A glutamine at the end of a helix is the landmark of this site on the target, a YCII-related domain-containing protein from Pseudomonadota. Beside it lies a hydrophobic patch, and beyond that a rim of acidic side chains. The binder is a 125-residue nanobody.

Target sequence: MKYFLCRFVPPGPDFLKTMTPEQKVLMKSHGEFLQALLEQGGVLAHGPVADPAGGWGMSLFEMADDESADDVRAIVAEDPMVKANIGARYEVLPMLQLRMRG

Starting nanobody: QVQLQESGGGLVQAGGSLRLSCTTSGFSLSNLNGSWFRQAPGEEREFVGAIRKKGGTTYYADSVKGRFTISRDNAKNTFYLQMNSLKTEDTAVYYCAAPIFPRKGLDDEAQYAYWGQGTQVTVSS

In silico complex, binder last:
Amino acid sequence: MKYFLCRFVPPGPDFLKTMTPEQKVLMKSHGEFLQALLEQGGVLAHGPVADPAGGWGMSLFEMADDESADDVRAIVAEDPMVKANIGARYEVLPMLQLRMRG
Amino acid sequence: QVQLQESGGGLVQAGGSLRLSCTTSGFSLSNLNGSWFRQAPGEEREFVGAIRKKGGTTYYADSVKGRFTISRDNAKNTFYLQMNSLKTEDTAVYYCAAPIFPRKGLDDEAQYAYWGQGTQVTVSS
């Protein structure tokens, strides 16, 4: 298996404080998107990260050995927040190793 | 959310052919793998065949090899199961699954949380 650390970056550093009703619906859909990937088992964990420069979302992907960062990029492009084309994006970083307690 | 609908089932004579469709929505088919399963009355659901998104590789249960072909049309968001040389033992409800992740192999039904109503195929002698 290969592992990828994904960072979901909101449209701006104040986005979470200033969401319109429509943007709150998109944010809910974004959460549902990651939750569905978690429930299928390909996302091992996800959650919001507090950062002084502005909060962002973490998600940890487990992929097959013949898959790449581009396969992860294609999947996260389906996120409703990304599809809305309002400045949200993902950073997809291949992990060199993942250690988990057993 | 990914939605699935199976269609194309019916009654067919042994030796005949039938094509099943699995139409998806809510996710681009290019990001999905496709799997087909079937269940006869009183039996466990069994794997029929699958197609991977990566490379389009197909593979089949031994009982259907050479008779069944899986294909996809990404523009129509549809997977197909072409069934030729049908036998009475092919009588079953047929189900599709369209997983994003092939983690445990596409033939492991335990990894799938969602099943549609399926489509009935009845092969008469």

Every structure and every effect on binding here is a computed prediction, not a measurement. Residues are numbered sequentially along each chain, not by an antibody scheme.

In the starting model, the binder's CDR3 loop sets Ile100 and Phe101 against that glutamine, Gln40, and the hydrophobic patch, while its Arg103 pairs with target Glu62. CDR1 gathers around target Glu78. In CDR2, Arg52, Lys53 and Lys54 form salt bridges with target Asp66, Glu67 and Asp71, respectively. Each trial mutates the best design so far, the incumbent, and is compared with it.

## Trial 1: Lys53→Val

Lys53→Val may render the binder far less potent at binding the target, according to the prediction. The CDR2 lysine forms a salt bridge with target Glu67, whereas the short, uncharged valine finds no lasting partner. Losing that charge pair is the likely cost, and the starting design stays.

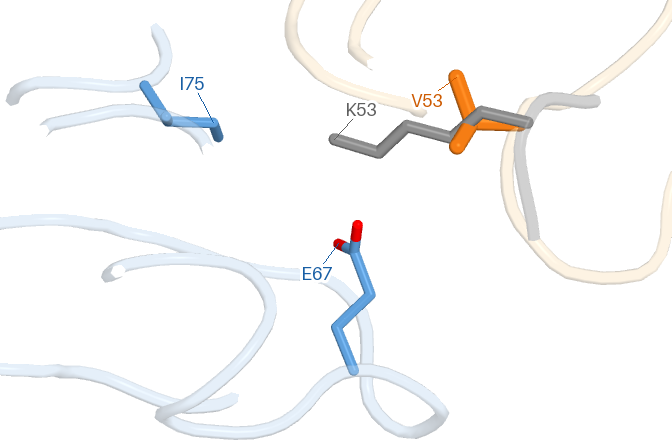
Lys53→Val, with the old side chain in gray, the new one in orange and target Glu67 and Ile75 in blue. Throughout, dashed lines are the polar contacts of just the one model drawn; a bond that most other predictions lack is treated as absent in the text.

## Trial 2: Ile100→Val

Following Ile100→Val, the nanobody is expected to bind about as tightly as the incumbent. Although a carbon smaller, valine keeps this CDR3 position's backbone hydrogen bond to target Gln40 and its packing against Gln40 and Ile75, and it also meets Leu37. With no clear gain, the mutation is dropped.

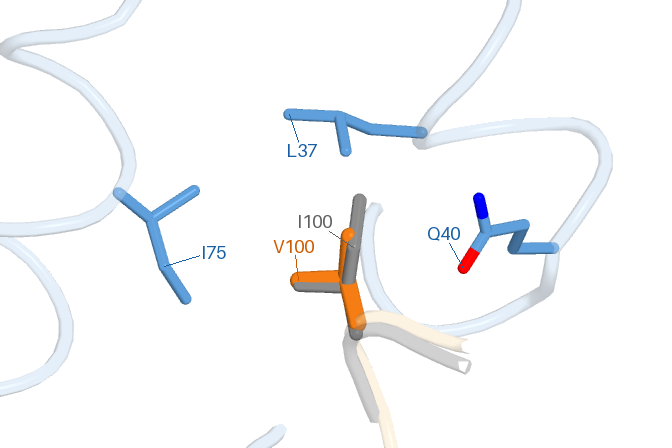
Ile100→Val beside target Leu37, Gln40 and Ile75.

## Trial 3: Arg52→Phe

I'd call Arg52→Phe a predicted loser for binding. The salt bridge from this CDR2 arginine to target Asp66 disappears, and phenylalanine settles against nothing in its place. An uncharged ring seems a poor match for the acidic loop, so arginine remains.

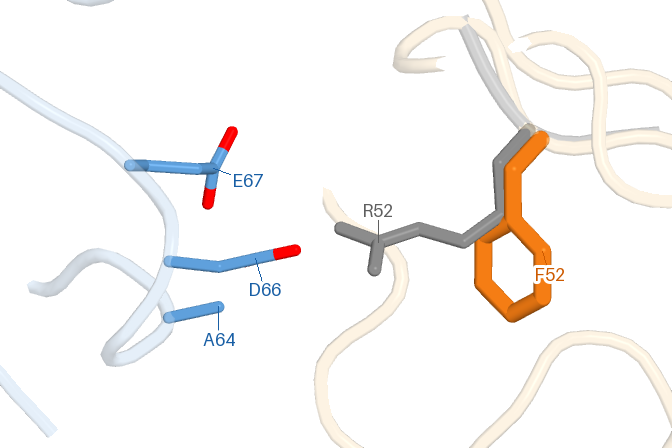
Arg52→Phe near target Ala64, Asp66 and Glu67.

## Trial 4: Pro99→Ala

Taken on its own, Pro99→Ala appears to favor binding in the model. The CDR3 proline only grazes target Gln40 and alanine makes no consistent contact, but the surroundings shift. Binder Ala113 now rests against Gln40 and binder Tyr114 hydrogen-bonds to it, while Ile100 lets go of it. Binder Arg103 trades packing against target Gly41 for a hydrogen bond to the Glu62 backbone.

Removing the rigid proline may let the loop seat itself better. This design becomes the incumbent.

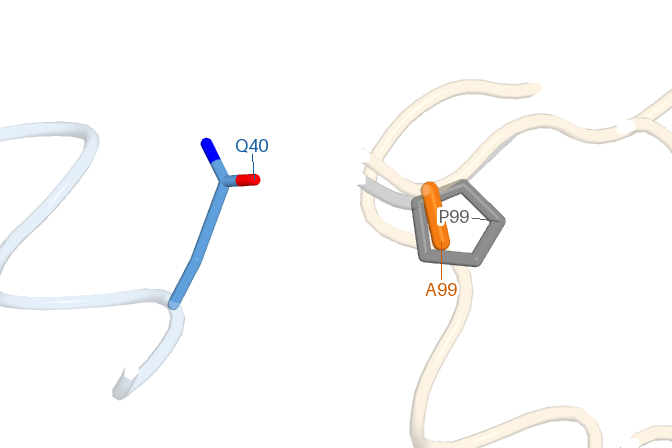
Pro99→Ala beside target Gln40.

## Trial 5: Pro102→Val

Pro102→Val, applied to the new incumbent, yields a tighter predicted binder. This CDR3 proline has no stable contact with the target, and valine merely brushes its Met1 and Ala64. Next door, binder Arg103 returns to target Gly41, giving up contact with Met1 and its hydrogen bond to the Glu62 backbone. These small exchanges do not explain the gain, but Val102 is carried forward.

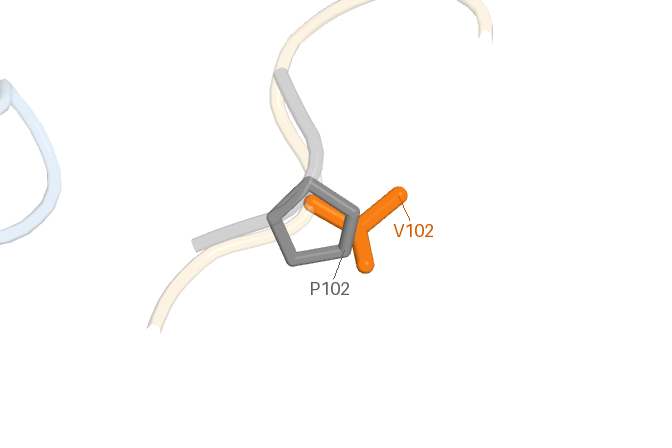
Pro102→Val, with no target residue close enough to be drawn.

## Trial 6: Ser28→Lys/Val102→Leu/Ala113→Met

Ser28→Lys/Val102→Leu/Ala113→Met is predicted to make the binder less potent. In CDR1, lysine keeps the backbone hydrogen bond to target Glu78 but replaces serine's side-chain bond with packing. In CDR3, Leu102 skims target Met1 and no longer Ala64, while Met113 lies against Gln40 as alanine does. No single mutation can be blamed, and all three are discarded.

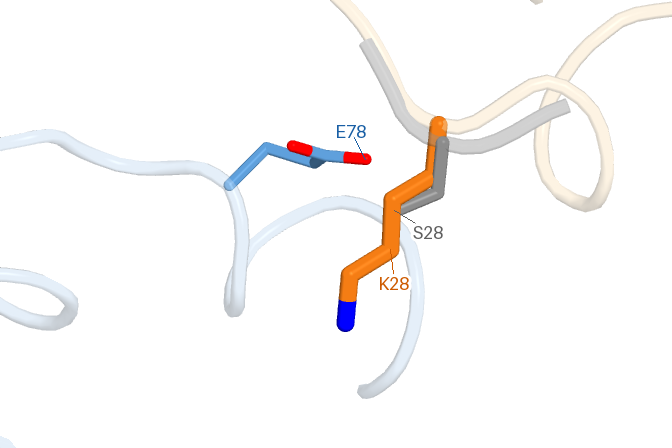
Ser28→Lys beside target Glu78.

## Trial 7: Ala110→Ser

After Ala110→Ser, the nanobody should bind about as tightly as the incumbent, by the model's estimate. Neither side chain at this CDR3 position holds a contact with the target, so the added hydroxyl presumably has little to offer. Alanine stays.

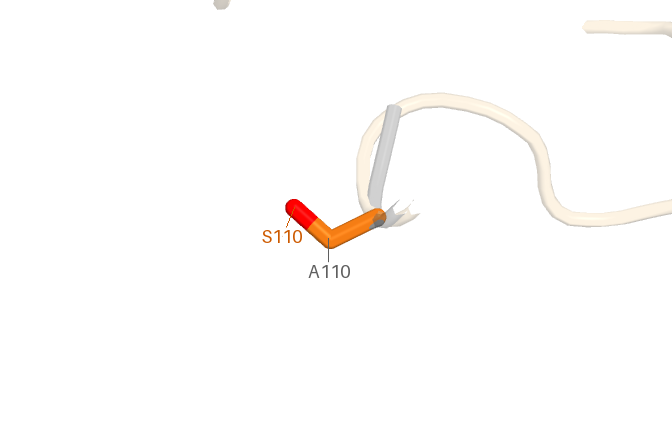
Ala110→Ser, with no target residue near enough to appear.

## Trial 8: Ile100→Leu

I'd call Ile100→Leu neutral for predicted binding. Isoleucine sits against target Ile75, whereas leucine makes only glancing contact with Leu37, Gln40 and Ile75. Elsewhere, binder Gly26 gains a backbone hydrogen bond to target Lys83, while binder Ser28 loses its side-chain bond to Glu78 and Tyr114 its packing against Gln40. The changes may cancel out, and the incumbent holds.

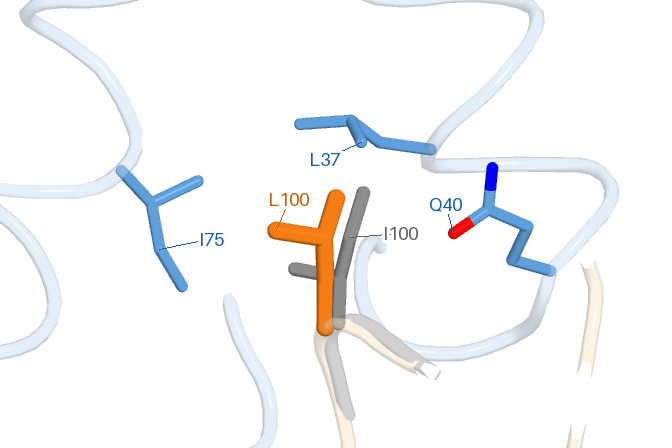
Ile100→Leu among target Leu37, Gln40 and Ile75.

## Trial 9: Phe27→Ser

By itself, Phe27→Ser appears to disfavor binding in the prediction. The CDR1 ring lies against target Phe33 and Glu78, but serine hardly reaches Glu78 and misses Phe33. Binder Ser28 and Asn31 also lose side-chain hydrogen bonds to Glu78, suggesting that the ring helps position its neighbors. Phe27 is retained.

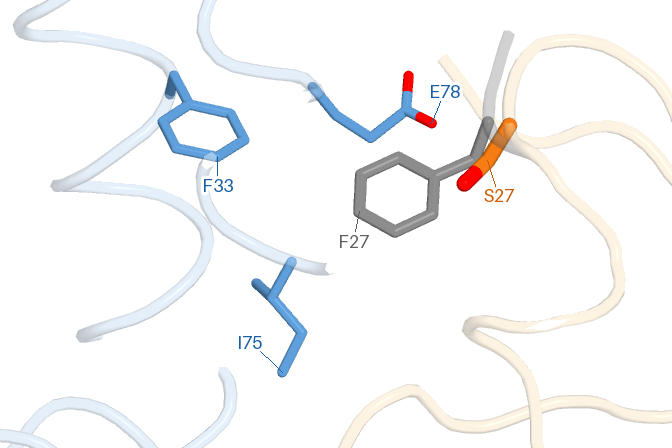
Phe27→Ser near target Phe33, Ile75 and Glu78.

## Trial 10: Phe27→His/Arg103→Gln/Tyr114→Trp

Phe27→His/Arg103→Gln/Tyr114→Trp yields a far looser binder in the model. His27 still meets target Glu78 but not Phe33, and neighboring Ser28 loses its hydrogen bonds to Glu78. Gln103 touches target Met1 and Glu62 and bonds to the latter's backbone, but cannot replace arginine's salt bridge. Trp114 gives up tyrosine's hydrogen bond to target Gln40.

Any of these losses in CDR1 and CDR3 could contribute. The incumbent is unchanged.

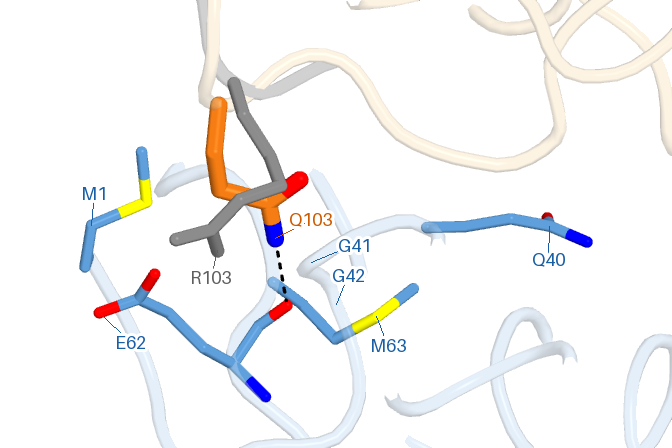
Arg103→Gln with target residues including Met1, Gly41 and Glu62.

## Trial 11: Lys53→Arg/Ile100→Val/Leu106→Tyr

Lys53→Arg/Ile100→Val/Leu106→Tyr may render the binder more potent, the prediction says. Arg53 preserves the salt bridge to target Glu67, which binder Lys54 now also leans against. Val100 keeps target Ile75 and adds Leu37 and a backbone hydrogen bond to Gln40. Backbone hydrogen bonds also appear from binder Phe101 to Gln40 and from binder Gly26 to target Lys83. In CDR3, Tyr106 has no regular target partner, just like the leucine it replaces.

Ile100→Val alone is neutral in trial 2, but that loop still has its prolines, so the credit cannot be assigned. All three mutations pass into the new incumbent.

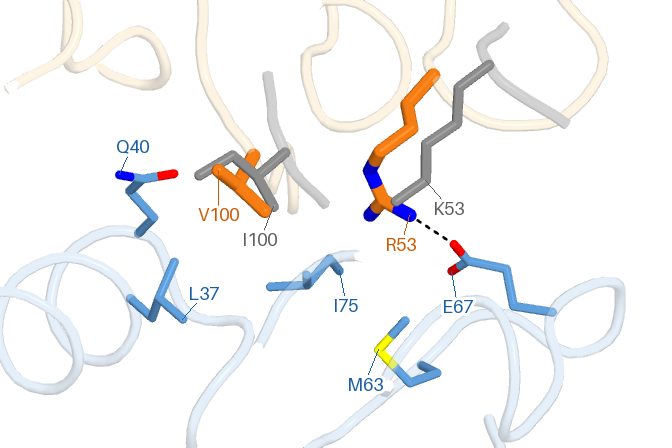
Ile100→Val and Lys53→Arg with target Leu37, Gln40, Met63, Glu67 and Ile75.

## Trial 12: Arg53→Tyr

Following Arg53→Tyr, the nanobody is expected to bind less tightly. Tyrosine touches target Glu67 and hydrogen-bonds to it, but the salt bridge is gone. Binder Lys54 also loses its packing along the acidic rim, though it gains a bond to the target's Asp66 backbone. Together with trial 1, this suggests that position 53 needs positive charge, and arginine stays.

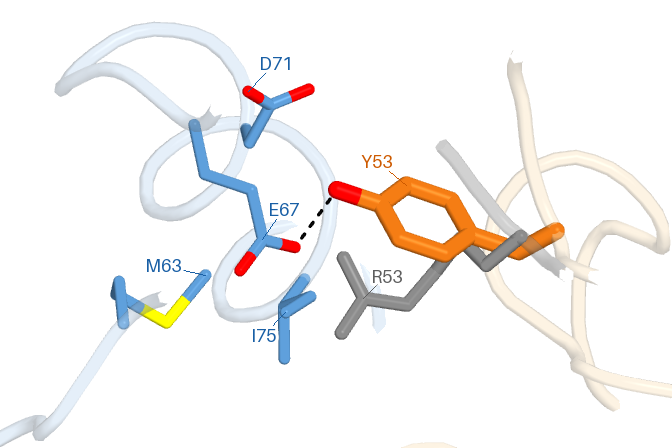
Arg53→Tyr near target Met63, Glu67, Asp71 and Ile75.

## Trial 13: Lys54→His/Ala99→Ser/Ala113→Tyr

I'd call Lys54→His/Ala99→Ser/Ala113→Tyr a loser for computed binding. Ser99 adds a hydrogen bond to target Gln40, and Tyr113 spreads onto target Ala36 and Glu39, bonding to the latter. His54 hydrogen-bonds to target Asp71 and the Asp66 backbone but lacks lysine's salt bridge. That loss may outweigh the new contacts, although the trial does not isolate it. None of the three is kept.

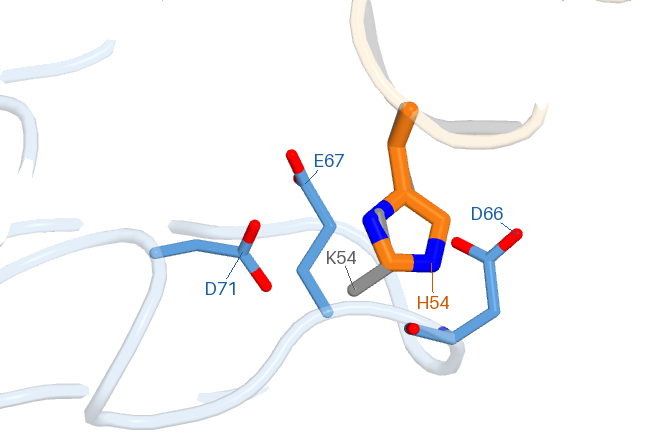
Lys54→His beside target Asp66, Glu67 and Asp71.

## Trial 14: Phe101→Met

Taken alone, Phe101→Met appears to weaken modelled binding. The CDR3 ring nestles among target Leu37, Gln40, Gly42, Phe61, Met63 and Ile75. Methionine keeps much of this, including the backbone hydrogen bond to Gln40, but loses Leu37 and Ile75. A slim, flexible chain probably fills the space less well, so phenylalanine remains.

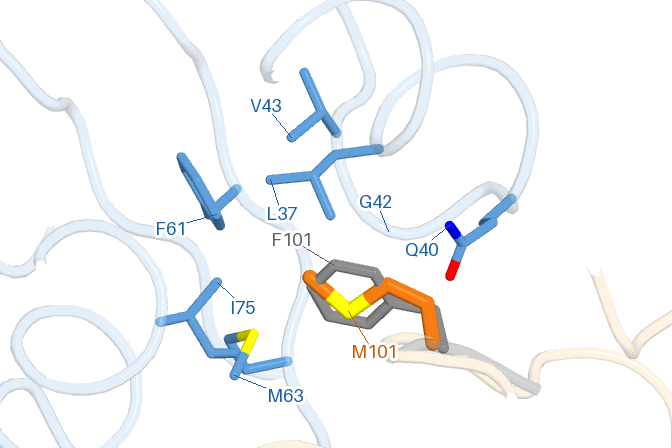
Phe101→Met among target residues including Leu37, Gln40, Phe61, Met63 and Ile75.

## Trial 15: Asn31→Tyr/Lys54→Arg/Phe101→Leu

Asn31→Tyr/Lys54→Arg/Phe101→Leu, applied to the incumbent, yields a far looser predicted binder. Beforehand, CDR1's Asn31 hydrogen-bonds to target Glu78 and the Ala74 backbone, Lys54 pairs with target Asp71, and Phe101 covers the hydrophobic patch. The mutant cannot be placed reliably on the target, so there are no new contacts to interpret. The set is rejected.

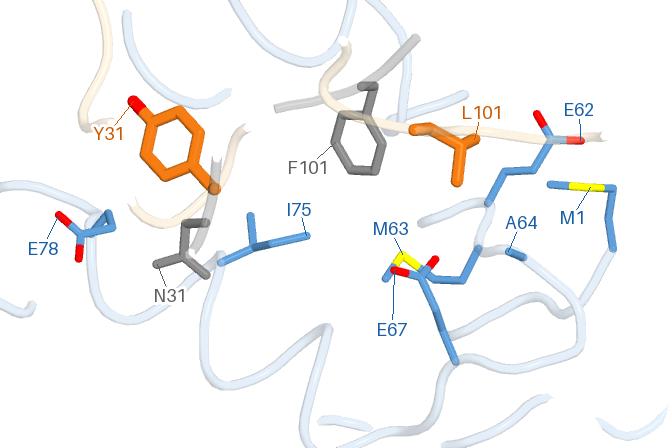
Phe101→Leu and Asn31→Tyr with target residues including Met63, Ile75 and Glu78.

## Trial 16: Ser28→Lys

Ser28→Lys is predicted to leave the binder about as potent as the incumbent. Serine here holds target Glu78 only through the binder's backbone, which lysine can do equally well. This hints that the loss in trial 6 involves the other mutations, though the background has since changed. Serine stays.

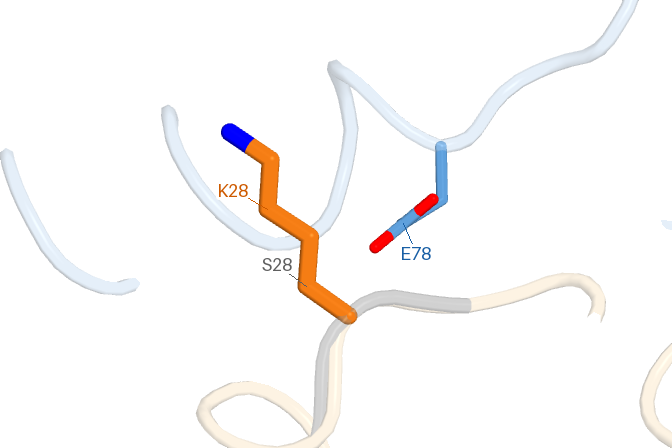
Ser28→Lys next to target Glu78.

## The final design

The best design is the one from trial 11. It carries Lys53→Arg/Pro99→Ala/Ile100→Val/Pro102→Val/Leu106→Tyr, and its predicted interface is confident and far better than the starting one.

Final nanobody: QVQLQESGGGLVQAGGSLRLSCTTSGFSLSNLNGSWFRQAPGEEREFVGAIRRKGGTTYYADSVKGRFTISRDNAKNTFYLQMNSLKTEDTAVYYCAAAVFVRKGYDDEAQYAYWGQGTQVTVSS

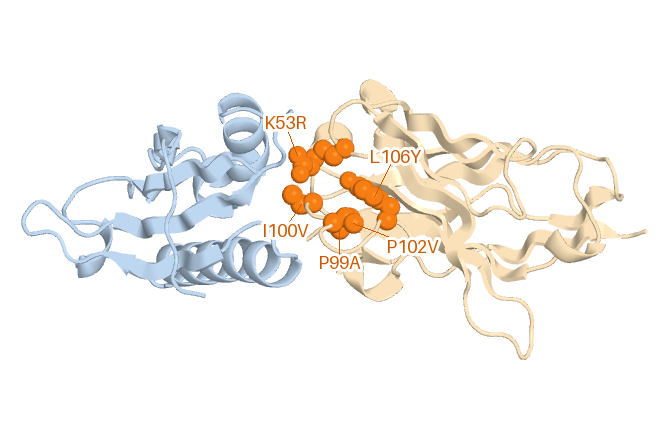
The final complex, with the target in pale blue, the binder in pale orange and side chains that differ from the start as orange spheres.

## What this target wants

The predictions favor positive charge facing the acidic rim: binder positions 52, 53 and 54 opposite target Asp66, Glu67 and Asp71, and position 103 opposite Glu62. The evidence is cleanest at 52 and 53, since 54 and 103 change only alongside other mutations.

They also favor phenylalanine at binder position 101, on the patch around target Leu37, Phe61 and Ile75, and at position 27, against target Phe33 and Glu78. Binder position 100 accepts isoleucine, valine or leucine. Nearby, alanine at 99 and valine at 102 fare better than proline despite scarcely touching the target, and the final CDR3 holds target Gln40 through its backbone and Tyr114.

The changes to avoid, by these predictions, are neutralizing the salt bridges and replacing either phenylalanine with a slimmer or polar side chain. Extra hydrogen bonds do not appear to make up for a lost charge pair.